Interviewer: The surface this nanobody covers is a patch of strands and loops, including the C-terminal tail, on a Transport-associated OB type 2 domain-containing protein from Vibrio.

The target sequence is: MPSFPKTSHSWTVISPRLGLKVIDKSLLEAKQTGVPHDIWNDLFPNLTLETGEKITWSALSINNEEKSIVIEVTKSGRARVNHLPISSNLNIGDTIAFYFGDGLIKIFEWQ

The starting binder is: QLQLVESGGGLVQAGGSLRLSCTASGSTGPMGWFRQGPGKEREFVAVINVKNGNEYYVDSVKGRFTISRDNAKNTLYLQMNSLKSEDTAVYYCAASTPANDKKIYWGKGTRVTVSS

Predicted complex (target, then binder):
Amino acid sequence: MPSFPKTSHSWTVISPRLGLKVIDKSLLEAKQTGVPHDIWNDLFPNLTLETGEKITWSALSINNEEKSIVIEVTKSGRARVNHLPISSNLNIGDTIAFYFGDGLIKIFEWQ
Amino acid sequence: QLQLVESGGGLVQAGGSLRLSCTASGSTGPMGWFRQGPGKEREFVAVINVKNGNEYYVDSVKGRFTISRDNAKNTLYLQMNSLKSEDTAVYYCAASTPANDKKIYWGKGTRVTVSS
């Protein structure tokens, strides 16, 4: 059995492709989150990006609104997901769940 | 330590139905069902939010499976209808505690086999 749960920074991975994220200022206000390198393959088992590379996926919000999002590894080597459909009425410190399907991220409540 | 015990698995013909149960030894936060098919990774099936009752499903089971909870019995259910061979898996119950301790407790699983 894989070594789950696995915690890295504000993430807790509870099964392949399923991560719990503690909401921080960047996620809430900038609609983006970093993805620590040590959990990348757990969340994106079929995705490899080179330094400086971007790819477009979709995400479904808690309200099932679909938006295009960007997954990237920056030129400095940081992995992140941008343009997330995160509602501004969530609170810093709360936990939400992300399911990383191939090409589609689902966002839902973890309460 | 929270313990989870699943039951209700078995052999069923395609198109049939099964109901899985998972009894928790104490109070839980979110609860859900996961499954691991032959040669596959464990995958999310369904989760229920214990505060508001909102249900979340993987697309492949939407409309066929229903998650529910009996709070008085500390029991989570998965009603599985219109079963397909691709639903064959070991089904696991998972739960968090109400505390924000980020621990996930797993049951030992119950096997579901769907034959054609």

How do they meet?

Designer: Numbering each chain sequentially, without an antibody scheme, the binder lies across target Lys106 and Phe108 through Gln111, reaching Tyr99 and the region around Ile14. All structures and binding effects here come from computation, not measurement. Each candidate carries binder substitutions made on the reference, the best design so far, and only an improvement is carried forward.

Interviewer: Binder Asp101 has no stable target contact. Does D101L improve predicted recognition?

Designer: Yes, greatly, and this becomes the reference. Leu101 rests against target Trp110 and forms a backbone hydrogen bond to it. Removing a charge that is costly to bury may let the loop settle there.

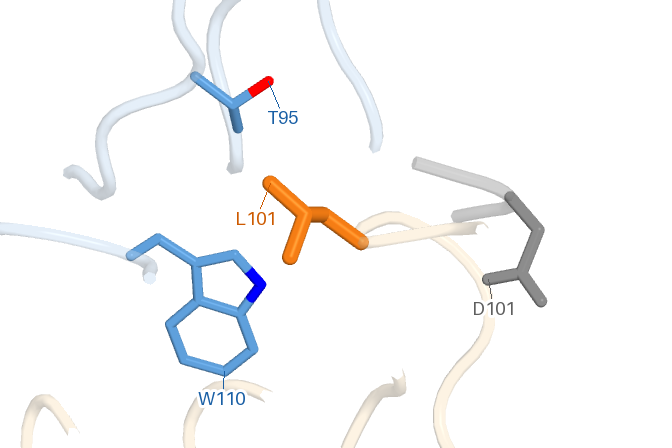
D101L beside target Thr95 and Trp110, with the old side chain gray, the new one orange and target residues blue. Only one of the repeated predictions is pictured each time, with dashes for its possible hydrogen bonds; only those that persist from model to model count as bonds in the text.

Interviewer: Binder Tyr56 touches target Phe108 and hydrogen-bonds to Glu109, while binder Lys102 meets target Thr12. With Y56K and K102N, is predicted binding up, down or flat?

Designer: Down. Lys56 keeps target Phe108 but bonds to Asn64 instead of Glu109, and Asn102 only grazes the target. Both substitutions may sacrifice nonpolar packing, though their effects aren't separable.

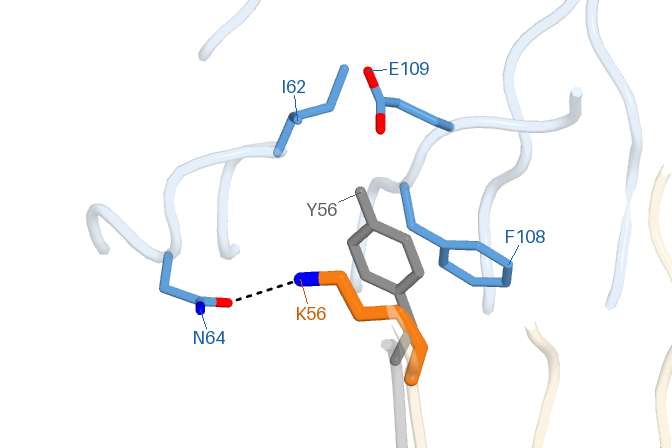
Y56K with target Ile62, Asn64, Phe108 and Glu109.

Interviewer: Binder Asn54 hydrogen-bonds to target Glu109, and Lys102 lies against target Thr12. What would you expect N54S with K102V to do to binding?

Designer: Probably strengthen it, so both enter the reference. Ser54 keeps the bond, and Val102 touches target Leu20 as well as Thr12, although binder Tyr56 loses its bond to Glu109. Valine plausibly suits that nonpolar neighbor, but either substitution could be responsible.

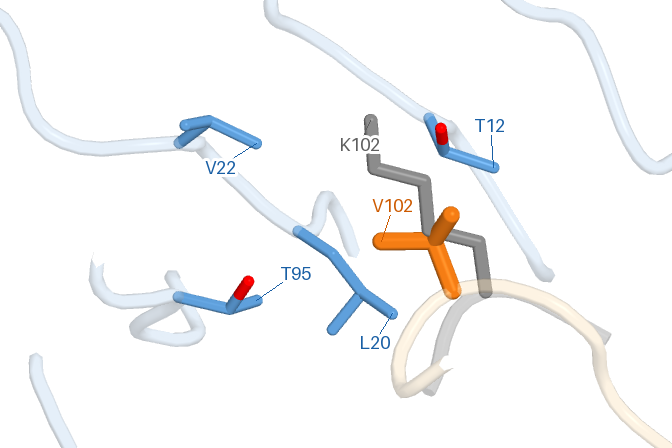
K102V with target Thr12, Leu20, Val22 and Thr95.

Interviewer: Binder Pro30 sits against target Trp110 and Gln111, and binder Val50 brushes the latter. Is P30L with V50Y better, worse or the same as the reference?

Designer: Worse, by prediction. Leu30 keeps both partners, and Tyr50 touches target Gln111 and bonds to it backbone to backbone. Those contacts don't explain the decline.

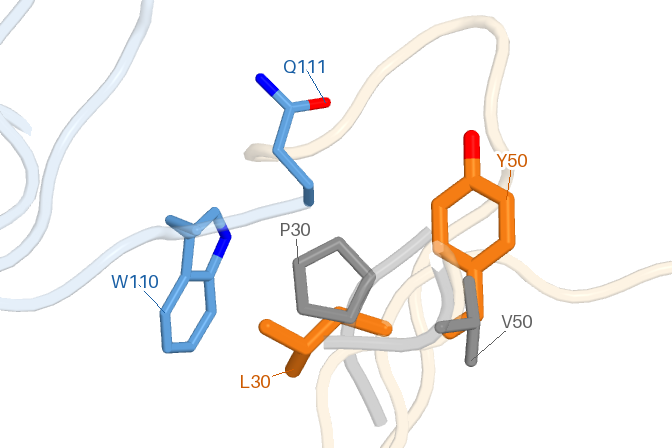
P30L and V50Y with target Trp110 and Gln111.

Interviewer: Binder Val50 skims target Gln111, while Val102 meets target Thr12 and Leu20. Does V50Y with V102I improve recognition?

Designer: No, predicted recognition is about unchanged, so the reference stays. Tyr50 makes the backbone bond to target Gln111, and Ile102 keeps Leu20 but loses Thr12. Tyrosine seems tolerable here, which casts suspicion on P30L in the previous candidate.

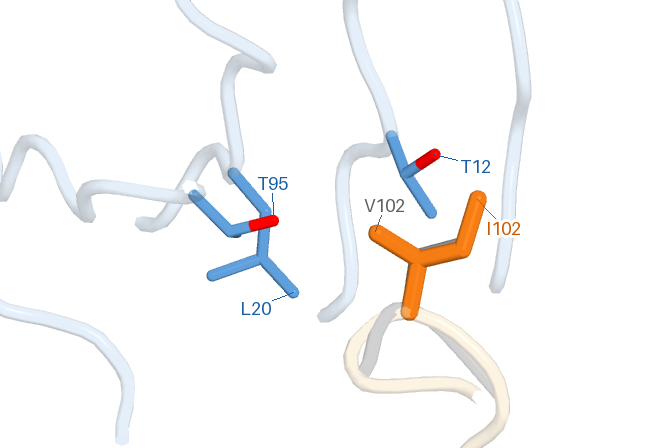
V102I with target Thr12, Leu20 and Thr95.

Interviewer: Binder Asn52 hydrogen-bonds to target Glu109, and Tyr56 now rests on target Lys106 and Phe108. Do N52P and Y56R send binding up, down or neither?

Designer: Down, in the model. Pro52 has no lasting contact, while Arg56 keeps target Phe108 and bonds to the backbone of Ile62. The cost could come from proline constraining the loop or from placing a positive charge near target Lys106.

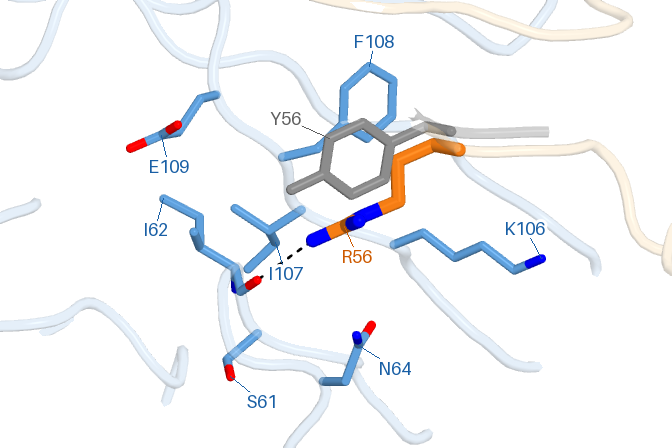
Y56R with target residues including Ile62, Lys106 and Phe108.

Interviewer: Binder Lys51 touches target Gln111, and Tyr56 still covers target Lys106 and Phe108. What should K51Q with Y56M do to binding strength?

Designer: It is expected to rise, and this candidate becomes the reference. Gln51 keeps target Gln111, while Met56 spans target Tyr99, Lys106 and Phe108. A flexible, nonpolar side chain may fit well between those aromatic rings, though K51Q could share the credit.

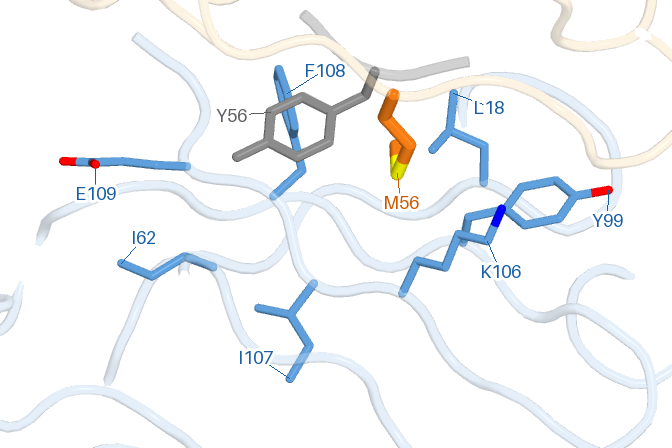
Y56M with target residues including Tyr99, Lys106 and Phe108.

Interviewer: Binder Asn49 touches target Phe108 and Gln111 and hydrogen-bonds to the Glu109 backbone. Binder Val50 pairs its backbone with Gln111. How does N49M with V50S compare with the reference?

Designer: It is predicted to be worse. Ser50 preserves the backbone pairing, but Met49 lies against target Phe108 and Trp110 without the bond to Glu109. Methionine lacks asparagine's amide, which may account for the loss.

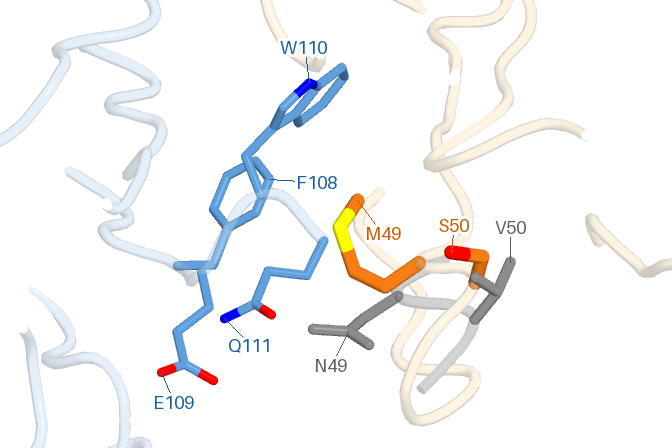
N49M and V50S with target Phe108 through Gln111.

Interviewer: Binder Leu101 contacts target Thr95 and Trp110, with a backbone bond to the latter. Does L101S improve recognition?

Designer: No, computed recognition is essentially unaffected, and leucine stays. Ser101 retains the backbone bond and hydrogen-bonds to target Thr95. A large nonpolar side chain appears unnecessary here.

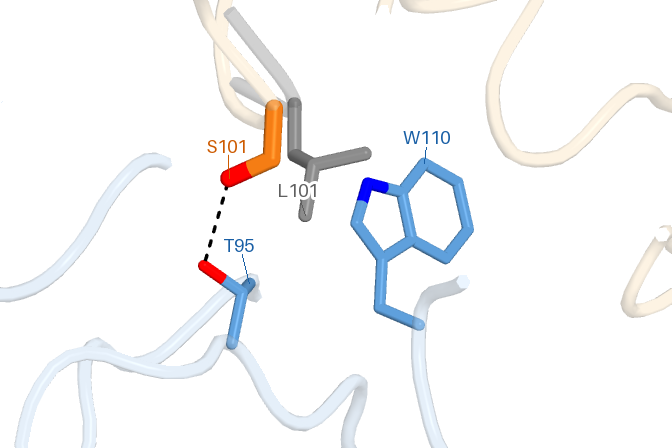
L101S with target Thr95 and Trp110.

Interviewer: Binder Pro30 leans on target Trp110 and Gln111. Up, down or flat for P30M?

Designer: Predicted binding goes down. Met30 touches only Trp110, and target Gln111 also loses its contact with binder Asn49 and its backbone bond with Val50. Proline's compact ring may help seat the target's tail.

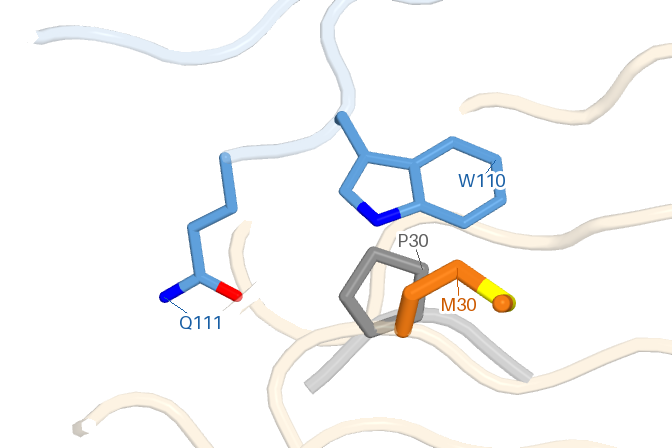
P30M with target Trp110 and Gln111.

Interviewer: Binder Met56 lies across target Tyr99, Lys106 and Phe108. What would you expect M56R to do to binding?

Designer: Probably weaken it sharply. Arg56 hydrogen-bonds to target Asn64 and the backbones of Ser61 and Ile107, but loses Tyr99, and binder Asn49 loses packing too. The new bonds apparently cannot repay the lost contacts and a positive charge beside target Lys106.

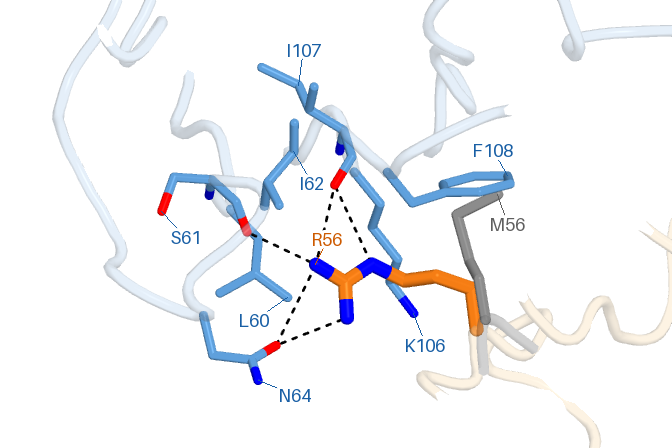
M56R with target residues including Ser61, Asn64, Lys106, Ile107 and Phe108.

Interviewer: Binder Asn49 holds the target's Glu109 backbone and touches Phe108 and Gln111, which binder Gln51 also meets. Is N49L with Q51K better, worse or the same?

Designer: Worse, as modelled. Leu49 keeps only target Phe108, although Lys51 gains a salt bridge to Glu109 and a backbone bond to Gln111. Losing the amide at binder position 49 is again a plausible cause, though it isn't isolated.

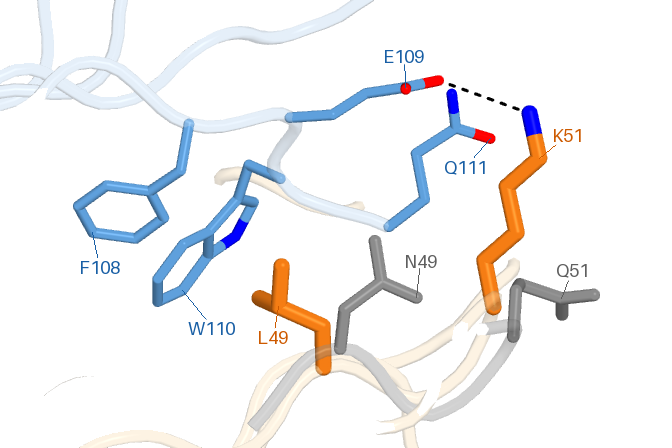
N49L and Q51K with target Phe108 through Gln111.

Interviewer: Binder Val102 rests against target Leu20. Does V102T improve recognition?

Designer: No, the prediction hardly moves, so valine remains. Thr102 keeps that contact, probably because its branched shape resembles valine's.

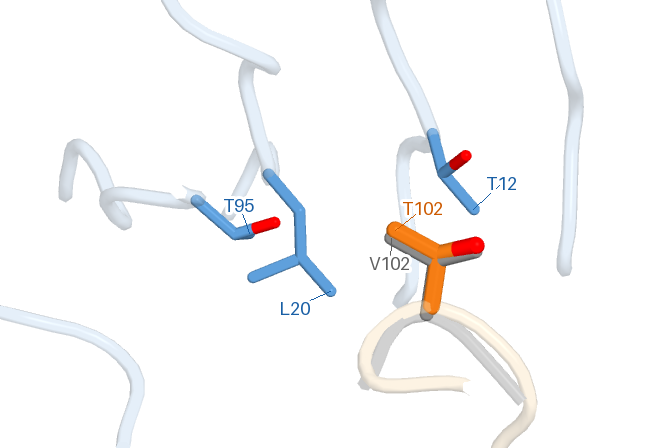
V102T with target Thr12, Leu20 and Thr95.

Interviewer: Given binder Asn49's contacts with target Phe108, Glu109 and Gln111, is binding up, down or flat with N49P?

Designer: Far down, by prediction. Pro49 merely brushes target Glu109 and Gln111, and binder Gln51 and Met56 lose contacts as well. Proline cannot donate the hydrogen bond and may also distort the binder's backbone.

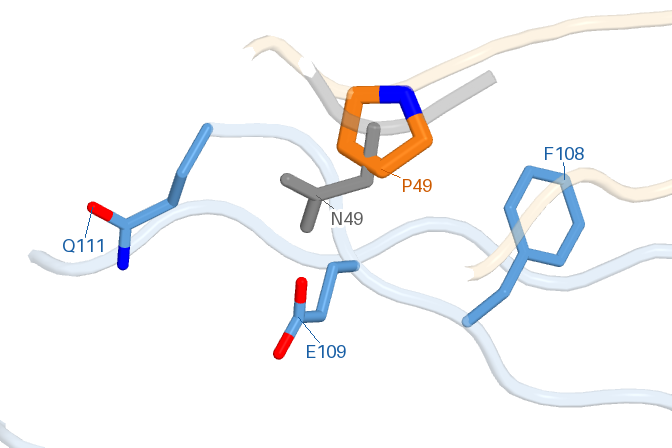
N49P with target Phe108, Glu109 and Gln111.

Interviewer: Binder Leu101 nestles against target Thr95 and Trp110. What would you expect L101A to do to binding, if anything?

Designer: Probably nothing, and the reference stands. Ala101 gives up the packing but keeps the backbone bond to target Trp110. With serine also tolerated, the benefit of D101L likely comes from removing aspartate and allowing that bond.

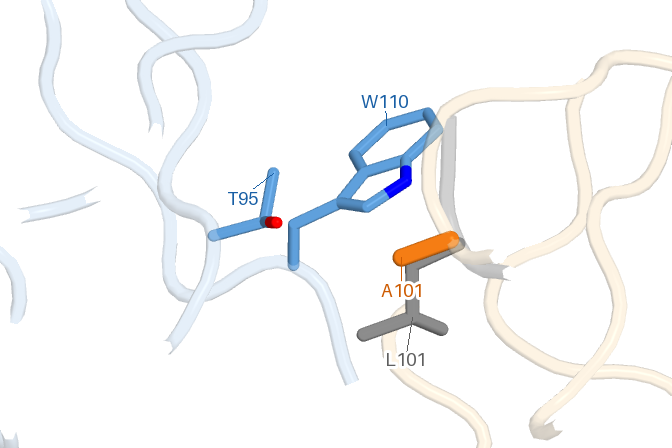
L101A with target Thr95 and Trp110.

Interviewer: Binder Met56 spans target Tyr99, Lys106 and Phe108, while binder Ser96 scarcely reaches target Trp110. Is M56Q with S96Y better, worse or the same?

Designer: Much worse in the predictions. Tyr96 meets target Trp110, but Gln56 keeps only Phe108, and binder Asn49 loses its packing and hydrogen bond. Polarity at binder position 56, bulk at 96, or both may disturb the fit.

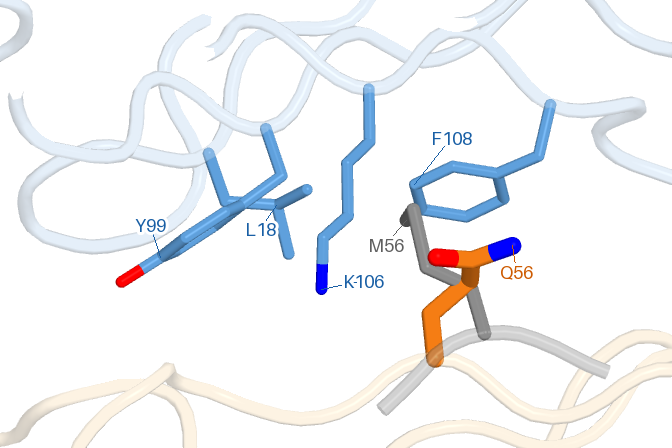
M56Q with target Leu18, Tyr99, Lys106 and Phe108.

Interviewer: Binder Asn49 engages target Phe108, Glu109 and Gln111, and Ser96 grazes target Trp110. Does N49D with S96R improve recognition?

Designer: No, predicted recognition worsens greatly. Asp49 bonds to the target backbone at Trp110 and Gln111, and Arg96 reaches target Leu20 and bonds to Trp110. However, binder Leu101 and Tyr57 lose their backbone bonds, and Val102 leaves target Leu20. The new charged residues may displace more useful interactions.

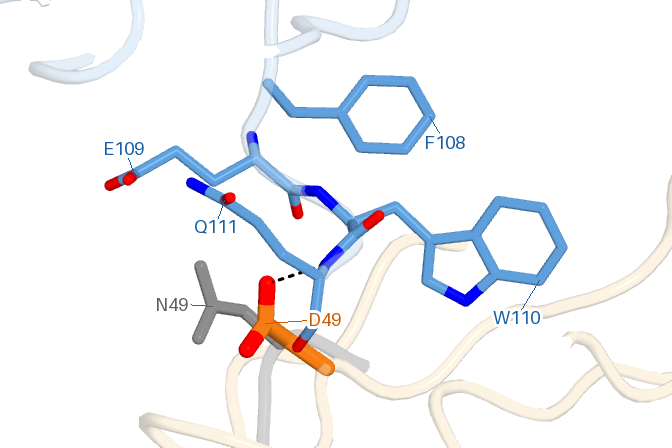
N49D with target Phe108 through Gln111.

Interviewer: Binder Pro30 touches target Trp110 and Gln111, and Leu101 touches target Thr95 and Trp110. Up, down or flat for P30Y with L101N?

Designer: Computed binding is steeply down. Asn101 keeps the backbone bond to target Trp110, while Tyr30 bonds to the Glu109 backbone and binder Asn49 loses its hold there. Since binder position 101 accepts several neutral residues, tyrosine crowding out Asn49 seems the likelier cause, though the pair leaves that open.

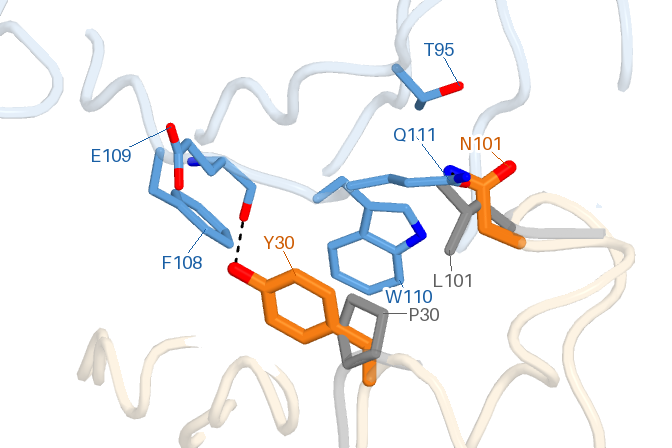
L101N and P30Y with target Thr95 and Phe108 through Gln111.

Interviewer: Which design ranks highest overall?

Designer: The one combining K51Q, N54S, Y56M, D101L and K102V. It is predicted to bind far better than the start, with a confidently modelled interface.

Its sequence is: QLQLVESGGGLVQAGGSLRLSCTASGSTGPMGWFRQGPGKEREFVAVINVQNGSEMYVDSVKGRFTISRDNAKNTLYLQMNSLKSEDTAVYYCAASTPANLVKIYWGKGTRVTVSS

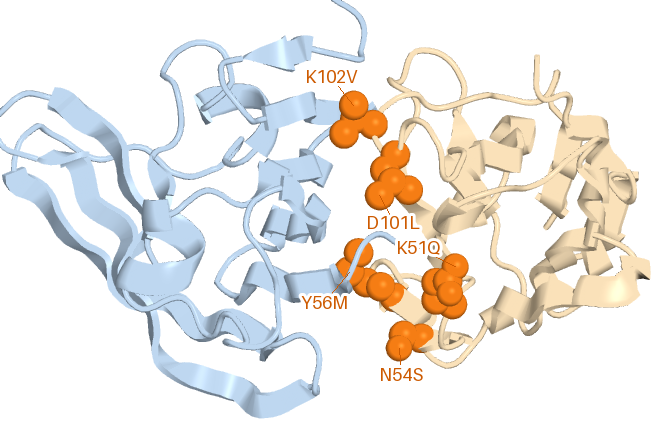
The whole final complex, with the target pale blue, the binder pale orange and side chains that differ from the start as orange spheres.

Interviewer: What does this target want from a binder?

Designer: The predictions favor a close fit around its tail. On the binder, that means compact Pro30 against target Trp110 and Gln111, Asn49's amide bonded to the target's Glu109 backbone, and backbone bonds from positions 50 and 101. Leucine, serine and alanine all serve at 101, and valine or threonine at 102 covers target Leu20.

They also favor flexible, nonpolar methionine at binder position 56, across target Tyr99, Lys106 and Phe108. Binder Phe34, Phe44, Val47 and Ile104 supply further packing, and Asp59 forms a salt bridge with target Lys106, although no candidate tests them.

They argue against aspartate at binder position 101, positive charge at 56, larger residues at 30 and replacing Asn49. Bulk at 96 is suspect, but appears only in paired substitutions. Extra hydrogen bonds are a poor trade when they displace the contacts that seat the target's tail.